The target is the uncharacterized protein YfdN from Escherichia coli.

Target sequence: MSMSLLNDVQKFIEAHPGCTSGDIADAFAGYSRQRVLQSASKLRQSGRVAHRCEGDTHRHFPRLTERAQDPEPQPVRETRPVRNFYVGTNDPRVILCLTRQAEELESRGLYRRAATVWMAAFRESHSQPERNNFLARRERCLRKSSKRAASGEEWYLSGNYVGA

Starting minibinder: NMKIKKLKKIAKELEESQKIVNEMMKEAKEEGDDDMEDNLDQIYSGLQYVHVLVKDAIQDLKDQ

Structure prediction before any mutation:
């Protein structure tokens, strides 16, 4: 059993007091739901997190101990910190929608608008291959929206790119 | 144009930083250090976004 998943689930609970098992499973979609739920159960059984049963669901709370838990910086009892580097949800349905919108705009020749939507898709994705593809599609759109502009290797344009 | 020259330097440094972070991510993955790999991945994402903004700024100045 990977110790990093167990610790990550514990940290998620500490950042989101009152979260349900469903909330936890949704937050760790990169793992199987079963593994995530097993981790949450282990945390409850071991006493590393507190919990309250409401009907047929568990709400999870941080275990209030002195600083004996992980030496994490508790002062970040954050309101969910904004992770400026991955600001999007990585929701595949949202990404698909943005991709289809961008492709439709491309088919209509509206390349500046398509580039804006490709940027949104890039910011939504947490997958580097996807992000690289979206940026490449955006660059192509910016080139097409810029007429016969001379190309430069360091280009980018918010609507008047003068590339090749 | 001095502004464009300075921004191009920044863009180049961002590209080199992305390369370094990517190499460090590969090392963290090989060592099984999942926390370091995740932290570096977050850093890479930020460099990537800033790099786009710098390139956009360069182009905006060329269009003036």
């Amino acid at each position: 059993m990977s110790m990093s998943l167990l610790n990550d689930v514990q940290k998620f609970i500490e950042a989101h007091p009152g979260c349900t098992s469903g909330d936890i499973a949704d937050a760790f979609a990169g793992y199987s739901r079963q593994r995530v739920l097993q981790s949450a159960s282990k945390l409850r059984q071991s006493g590393r997190v507190a919990h309250r049963c409401e009907g047929d669901t568990h709400r999870h709370f941080p275990r209030l101990t002195e600083r004996a838990q992980d030496p994490e910086p508790q002062p970040v009892r954050e309101t969910r910190p904004v992770r400026n580097f991955y600001v999007g949800t990585n929701d595949p349905r949202v990404i698909l929608c943005l991709t289809r919108q961008a492709e439709e705009l491309e088919s209509r020749g509206l390349y500046r608008r398509a580039a804006t939507v490709w940027m949104a898709a890039f910011r939504e994705s947490h997958s580097q291959p996807e992000r690289n593809n979206f940026l490449a599609r955006r660059e192509r759109c910016l080139r097409k929206s810029s007429k016969r502009a001379a190309s430069g290797e360091e280009w980018y344009l918010s609507g008047n790119y003068v590339g090749a | 144009n001095m502004k464009i020259k300075k921004l191009k330097k920044i863009a180049k440094e961002l590209e080199e930083s992305q390369k370094i972070v990517n190499e460090m991510m590969k090392e963290a993955k090989e060592e099984g250090d999942d926390d370091m790999e995740d932290n570096l991945d977050q850093i890479y994402s930020g460099l990537q976004y800033v790099h786009v903004l710098v390139k956009d700024a360069i182009q905006d100045l060329k269009d003036q």

Every structure and every shift in binding described here comes from computation, not from measurement.

Could changing glutamine 48 to tryptophan boost the binder's affinity? In the starting design, our first parent, Gln48 sits on the second helix, resting against the target's Phe122 and Leu135 and hydrogen-bonding to Gln128, Arg131 and Asn132. No, predicted binding falls sharply. The mutant has no dependable bound pose, plausibly because a bulky ring cannot replace an amide that both donates and accepts hydrogen bonds.

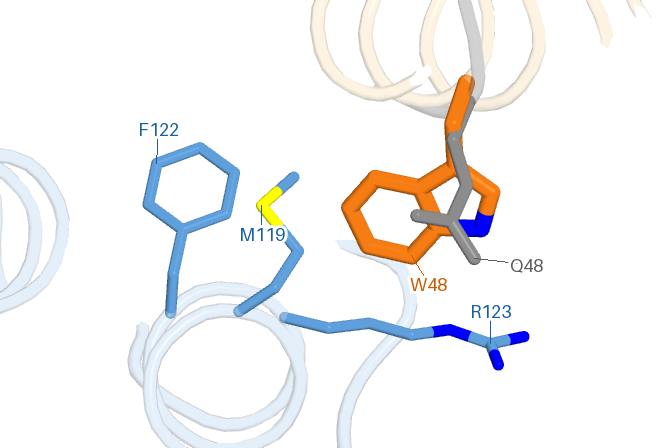
Glutamine 48 to tryptophan, with the old side chain in gray, the new in orange, and target Met119, Phe122 and Arg123 in blue. Each close-up shows one of several predicted models, with close polar atoms joined by dashes; the description keeps to bonds found in a majority of the models.

Can glutamine 42 to aspartate, together with aspartate 60 to histidine, be regarded as beneficial? On that same helix, Gln42 lies against the target's loop residues Arg83 and Tyr86, while Asp60 has no lasting partner. No, the pair is predicted to be inconsequential, and the parent stays. In a shifted pose, Asp42 touches target residues 83 to 85 and hydrogen-bonds to the backbone of Asn84 and Phe85, while His60 remains unengaged. Other contacts appear with target Glu153 and Tyr161, so added contacts need not mean improvement.

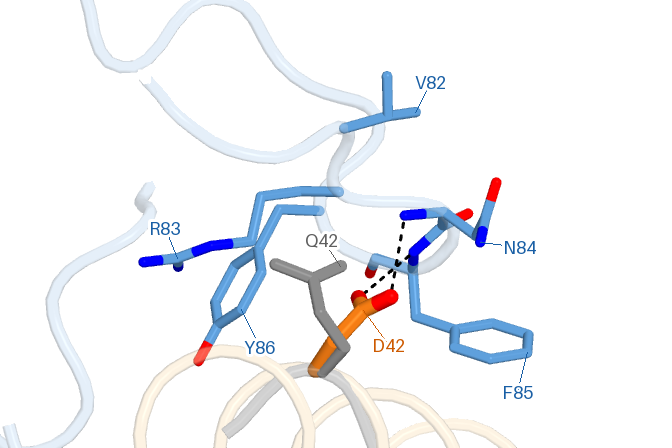
Glutamine 42 to aspartate, beside the target loop from Val82 to Tyr86.

A quick check on aspartate 41 to phenylalanine: gain, loss, or wash? The binder's Asp41 leans on target Tyr86 and hydrogen-bonds to it. The prediction is a large loss, with no convincing placement of the binder. Phenylalanine's side chain cannot make that bond, and its bulk may crowd the loop.

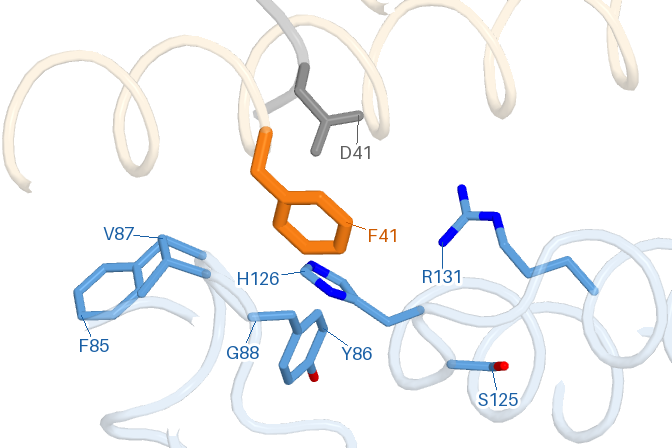
Aspartate 41 to phenylalanine, with target residues including Phe85, Tyr86, His126 and Arg131.

What, is the effect of glutamine 42 to lysine, where the binder meets target Arg83 and Tyr86? Negative, the prediction says. No reliable pose emerges, so we can only infer that a long, positively charged side chain sits poorly beside the arginine.

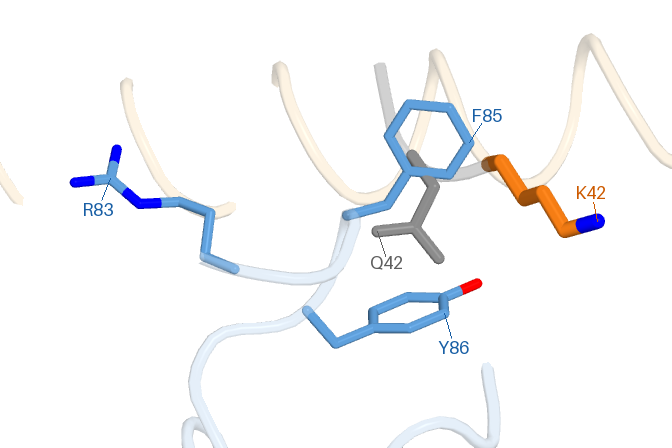
Glutamine 42 to lysine, with target Arg83, Phe85 and Tyr86.

In what direction, if any, would glutamine 42 to serine plus serine 45 to glycine move binding? Gln42 touches target Arg83 and Tyr86; one helical turn along, Ser45 touches Phe85 and Tyr86 and hydrogen-bonds to Arg131 and the Phe85 backbone. Predicted binding moves upward, and this mutant becomes the parent. Ser42 now bonds to the Phe85 backbone, and the backbone of Gly45 to Arg131. As the binder resettles, its Asp41 gains a backbone hydrogen bond to Tyr86, its Ile43 reaches Phe85 and its Val52 reaches Phe122, though its Gln48 loses the bond to Gln128. Smaller residues may let the helix nestle closer, but this mutant alone cannot divide the credit.

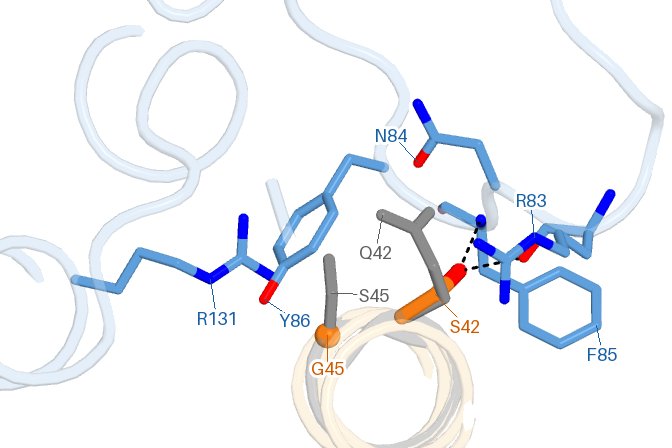
Glutamine 42 to serine and serine 45 to glycine, with target Arg83 through Tyr86 and Arg131.

Is binding worse or better with aspartate 41 to tryptophan and glutamine 59 to tyrosine? Asp41 holds target Tyr86 through both side chain and backbone, whereas Gln59 makes no consistent contact. It is predicted to be much worse, and the pose becomes uncertain. Either edit could contribute, though the earlier phenylalanine casts suspicion on a ring at position 41.

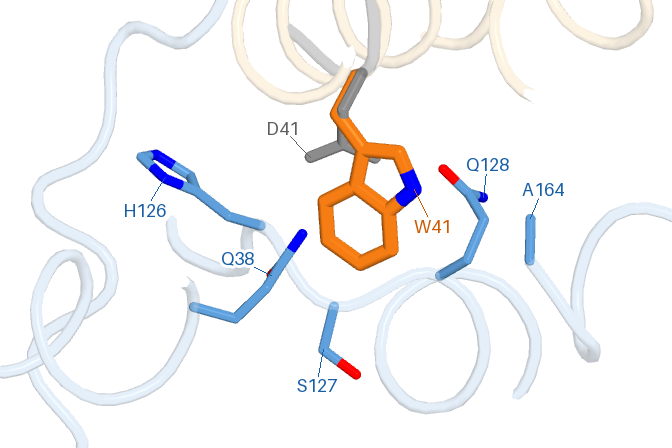
Aspartate 41 to tryptophan, with target residues including His126, Ser127 and Gln128.

Could serine 42 to glutamate with tyrosine 44 to methionine strengthen binding? Ser42 bonds to the backbone of target Phe85, and Tyr44 rests on target Gln128. No, the pair is expected to weaken it. Glu42 touches Val82, Arg83 and Phe85 and bonds to the Asn84 backbone, while Met44 keeps Gln128. The binder shifts, gaining a salt bridge from its Asp35 to target Arg44, but its Ile43 trades Phe85 for Val82 and its Val52 leaves Phe122. The longer glutamate may be levering the helix off those rings.

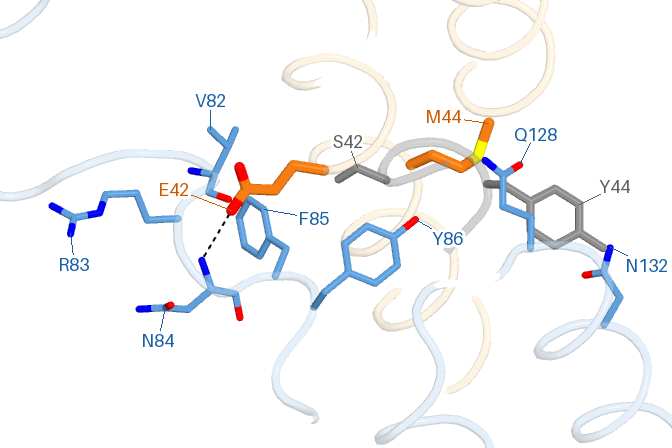
Serine 42 to glutamate and tyrosine 44 to methionine, with target Val82 through Tyr86, Gln128 and Asn132.

Can we call glycine 45 to glutamate beneficial, given that the glycine's backbone bonds to target Arg131? No, it is predicted to be severely detrimental, leaving no trustworthy pose. An acid might pair with that arginine, but there is probably no room for its side chain.

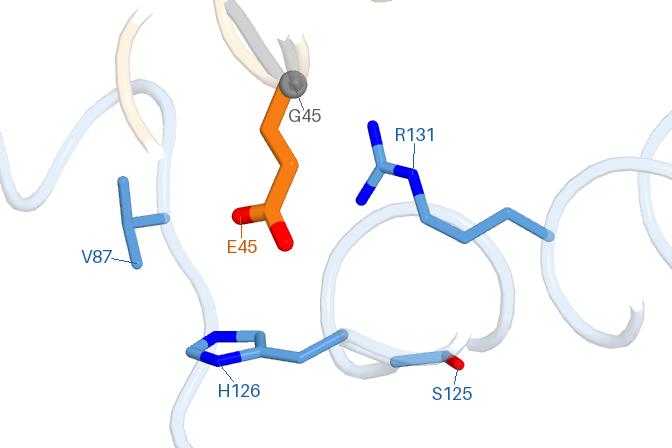
Glycine 45 to glutamate, with target Val87, Ser125, His126 and Arg131.

Now take tyrosine 44 to methionine alone, at the contact with target Gln128: gain, loss, or wash? It computes as a wash, so the tyrosine stays. Met44 still touches Gln128, and a shift in pose pairs binder Lys55 with target Glu139. The ring seems dispensable, which points to Glu42 as the trouble in the earlier pair.

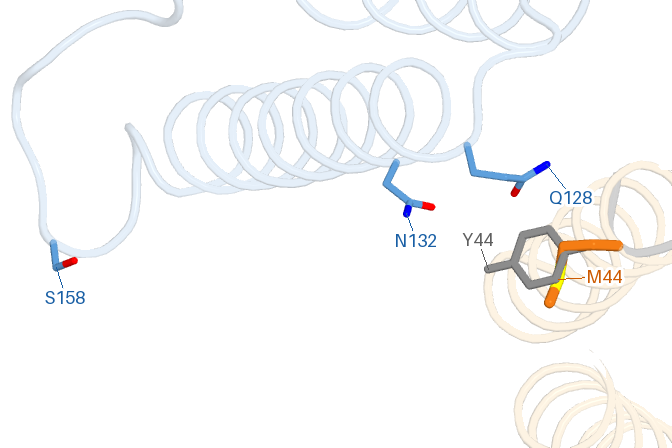
Tyrosine 44 to methionine, with target Gln128, Asn132 and Ser158.

What verdict describes the effect of tyrosine 49 to tryptophan? The binder's Tyr49 lies across Met119, Phe122 and Arg123 on a target helix. Negative is the predicted answer. The binder can no longer be placed with confidence, perhaps because this surface accommodates a single ring better than a fused pair.

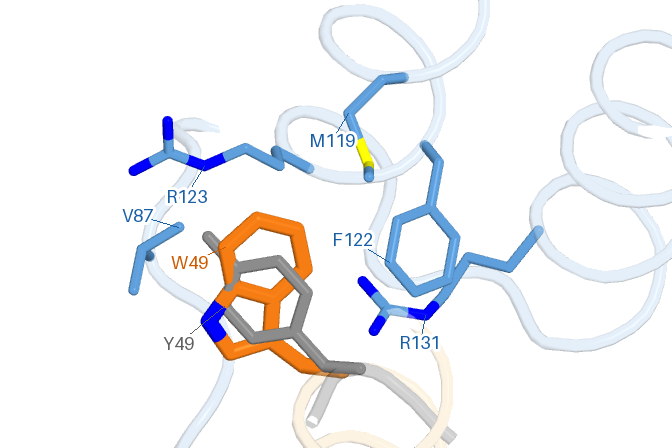
Tyrosine 49 to tryptophan, with target Val87, Met119, Phe122, Arg123 and Arg131.

Which way, if any, would histidine 51 to isoleucine move binding, when His51 has no regular partner on the target? Probably downward, by the prediction, so the parent stands. Ile51 finds no partner either. The pose shifts, linking binder Asp38 to target Arg77 and binder Ser42 to Asn84, while binder Val52 loses Phe122. That loss may matter, but the contacts offer no clear explanation.

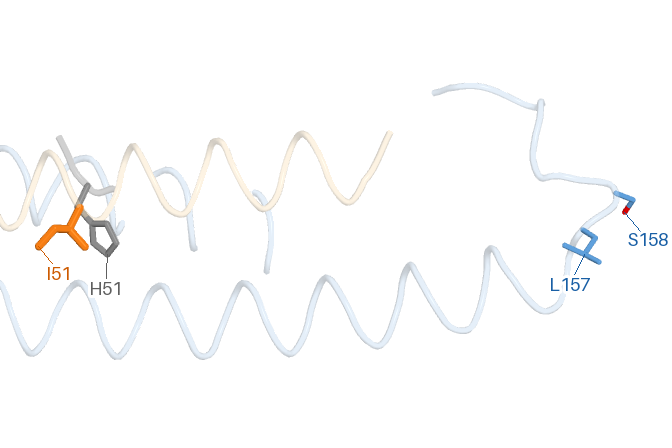
Histidine 51 to isoleucine, with target Leu157 and Ser158.

Is binding worse or better with aspartate 38 to arginine? In the parent, Asp38 only grazes target Arg83, its salt-bridge partner in the starting design. Predicted binding is better, and the edit is carried forward. The pose adjusts, and Arg38 lies against target Val82. Its long hydrocarbon stem may suit the valine, and reversing the charge presumably costs little once the salt bridge has faded.

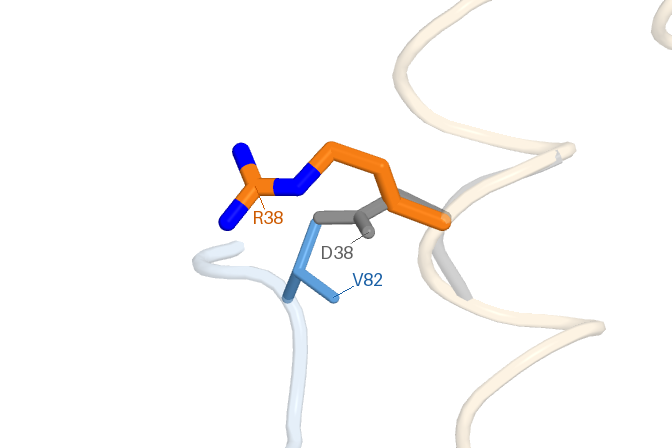
Aspartate 38 to arginine, with target Val82.

Could changing serine 42 back to glutamine boost affinity? Ser42 now hydrogen-bonds to the target backbone at Arg83 and Phe85. No, modelled binding drops. Gln42 keeps the Phe85 bond and touches Asn84, Phe85 and Tyr86, but lacks the Arg83 bond. The binder shifts, and new contacts from its Glu30 and Glu31 do not compensate. Serine therefore matters in its own right, probably because its short reach fits the loop's backbone.

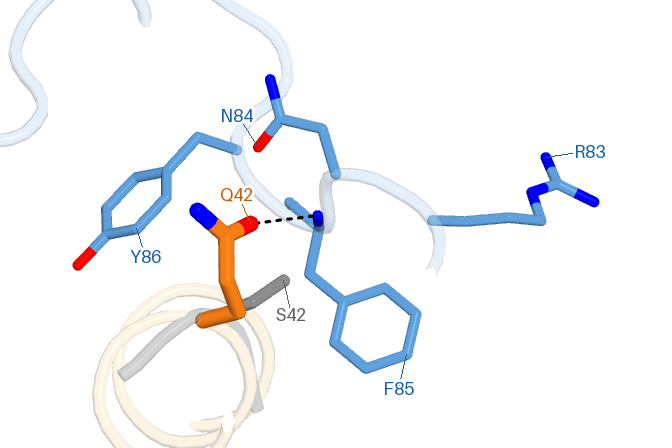
Serine 42 to glutamine, with target Arg83, Asn84, Phe85 and Tyr86.

Is returning glycine 45 to serine beneficial, where the binder's backbone bonds to target Arg131? No, it is computed to be highly detrimental. Ser45 retains that bond and touches Tyr86, and the shifted binder picks up bonds to target Ser4 and Arg35. However, its Asp41 loses the backbone bond to Tyr86, its Ile43 leaves Phe85 and its Tyr49 leaves Val87. Even a small side chain here seems to wedge the helix away from the loop.

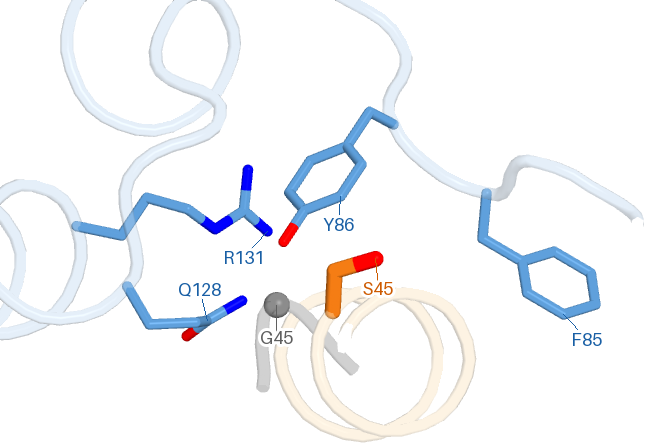
Glycine 45 to serine, with target Phe85, Tyr86, Gln128 and Arg131.

Gain, loss, or wash for isoleucine 43 to methionine, at the binder's contact with target Phe85? A slight predicted gain, which makes this mutant the parent. Met43 touches the same ring, so the contacts do not explain the difference, though a flexible, unbranched chain may fit it a little more snugly.

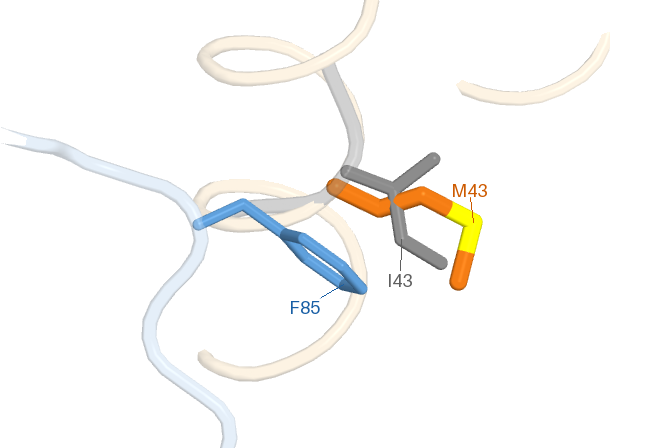
Isoleucine 43 to methionine, with target Phe85.

What, briefly, is the effect of serine 42 to tyrosine? Ser42 bonds to the backbone of target Arg83 and Phe85 and nestles against Tyr86. The predicted effect is strongly negative. Tyr42 touches Val87 instead, binder Asp41 loses its hydrogen bonds to Tyr86, and binder Met43 leaves Phe85. Asp41 now pairs with target Arg131 and binder Tyr49 meets Tyr86, but the large ring appears to have broken the close fit to the loop.

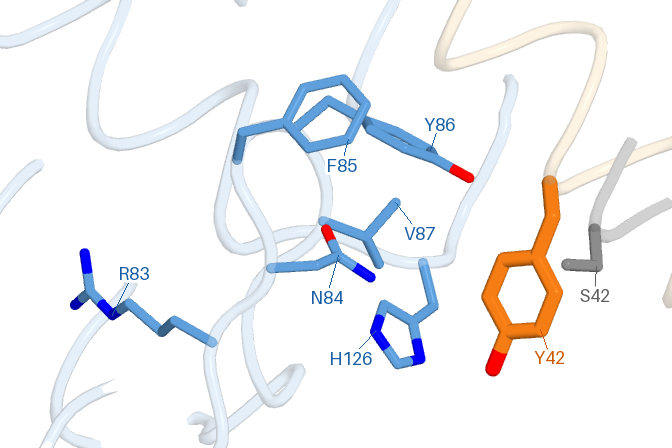
Serine 42 to tyrosine, with target Arg83 through Val87 and His126.

The best design overall thus carries aspartate 38 to arginine, glutamine 42 to serine, isoleucine 43 to methionine and serine 45 to glycine. It is predicted to bind far better than the start, with moderate confidence in its modelled interface.

Final sequence: NMKIKKLKKIAKELEESQKIVNEMMKEAKEEGDDDMERNLDSMYGGLQYVHVLVKDAIQDLKDQ

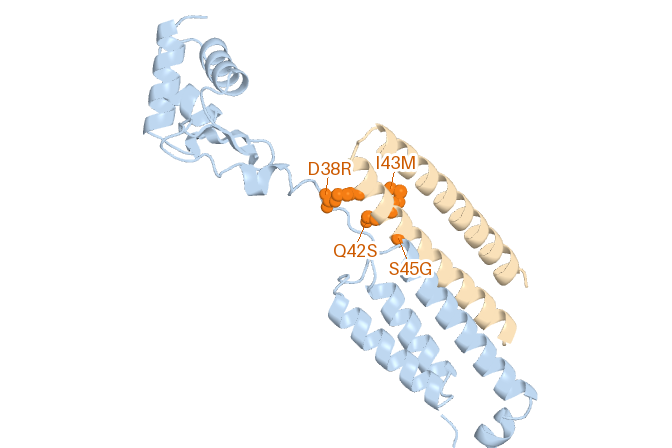
The whole final complex, with the target pale blue, the binder pale orange, and side chains that differ from the start as orange spheres.

So what does YfdN want from a binder? The predictions favor a helix lying close against its loop from Val82 to Val87. On the binder, that means glycine at 45 to leave room, serine at 42 to bond to the loop's backbone, and aspartate at 41 to hold Tyr86. Arginine at 38 helps beside target Val82, and methionine at 43 is slightly preferred against Phe85.

Facing the target's helices, the favored design keeps glutamine at 48 for hydrogen bonds to Arg131 and Asn132, and tyrosine at 49 against Met119, Phe122 and Arg123. Binder Val52 covers the hydrophobic patch of Met119, Phe122 and Leu135, and binder Asp56 pairs with Arg138, though neither is varied here. Position 44 accepts tyrosine or methionine.

The predictions disfavor long or bulky side chains at binder position 42, even a small one at 45, aromatic rings at 41, and tryptophan at 48 or 49. Contacts gained elsewhere do not appear to repay a disturbed fit at this central site.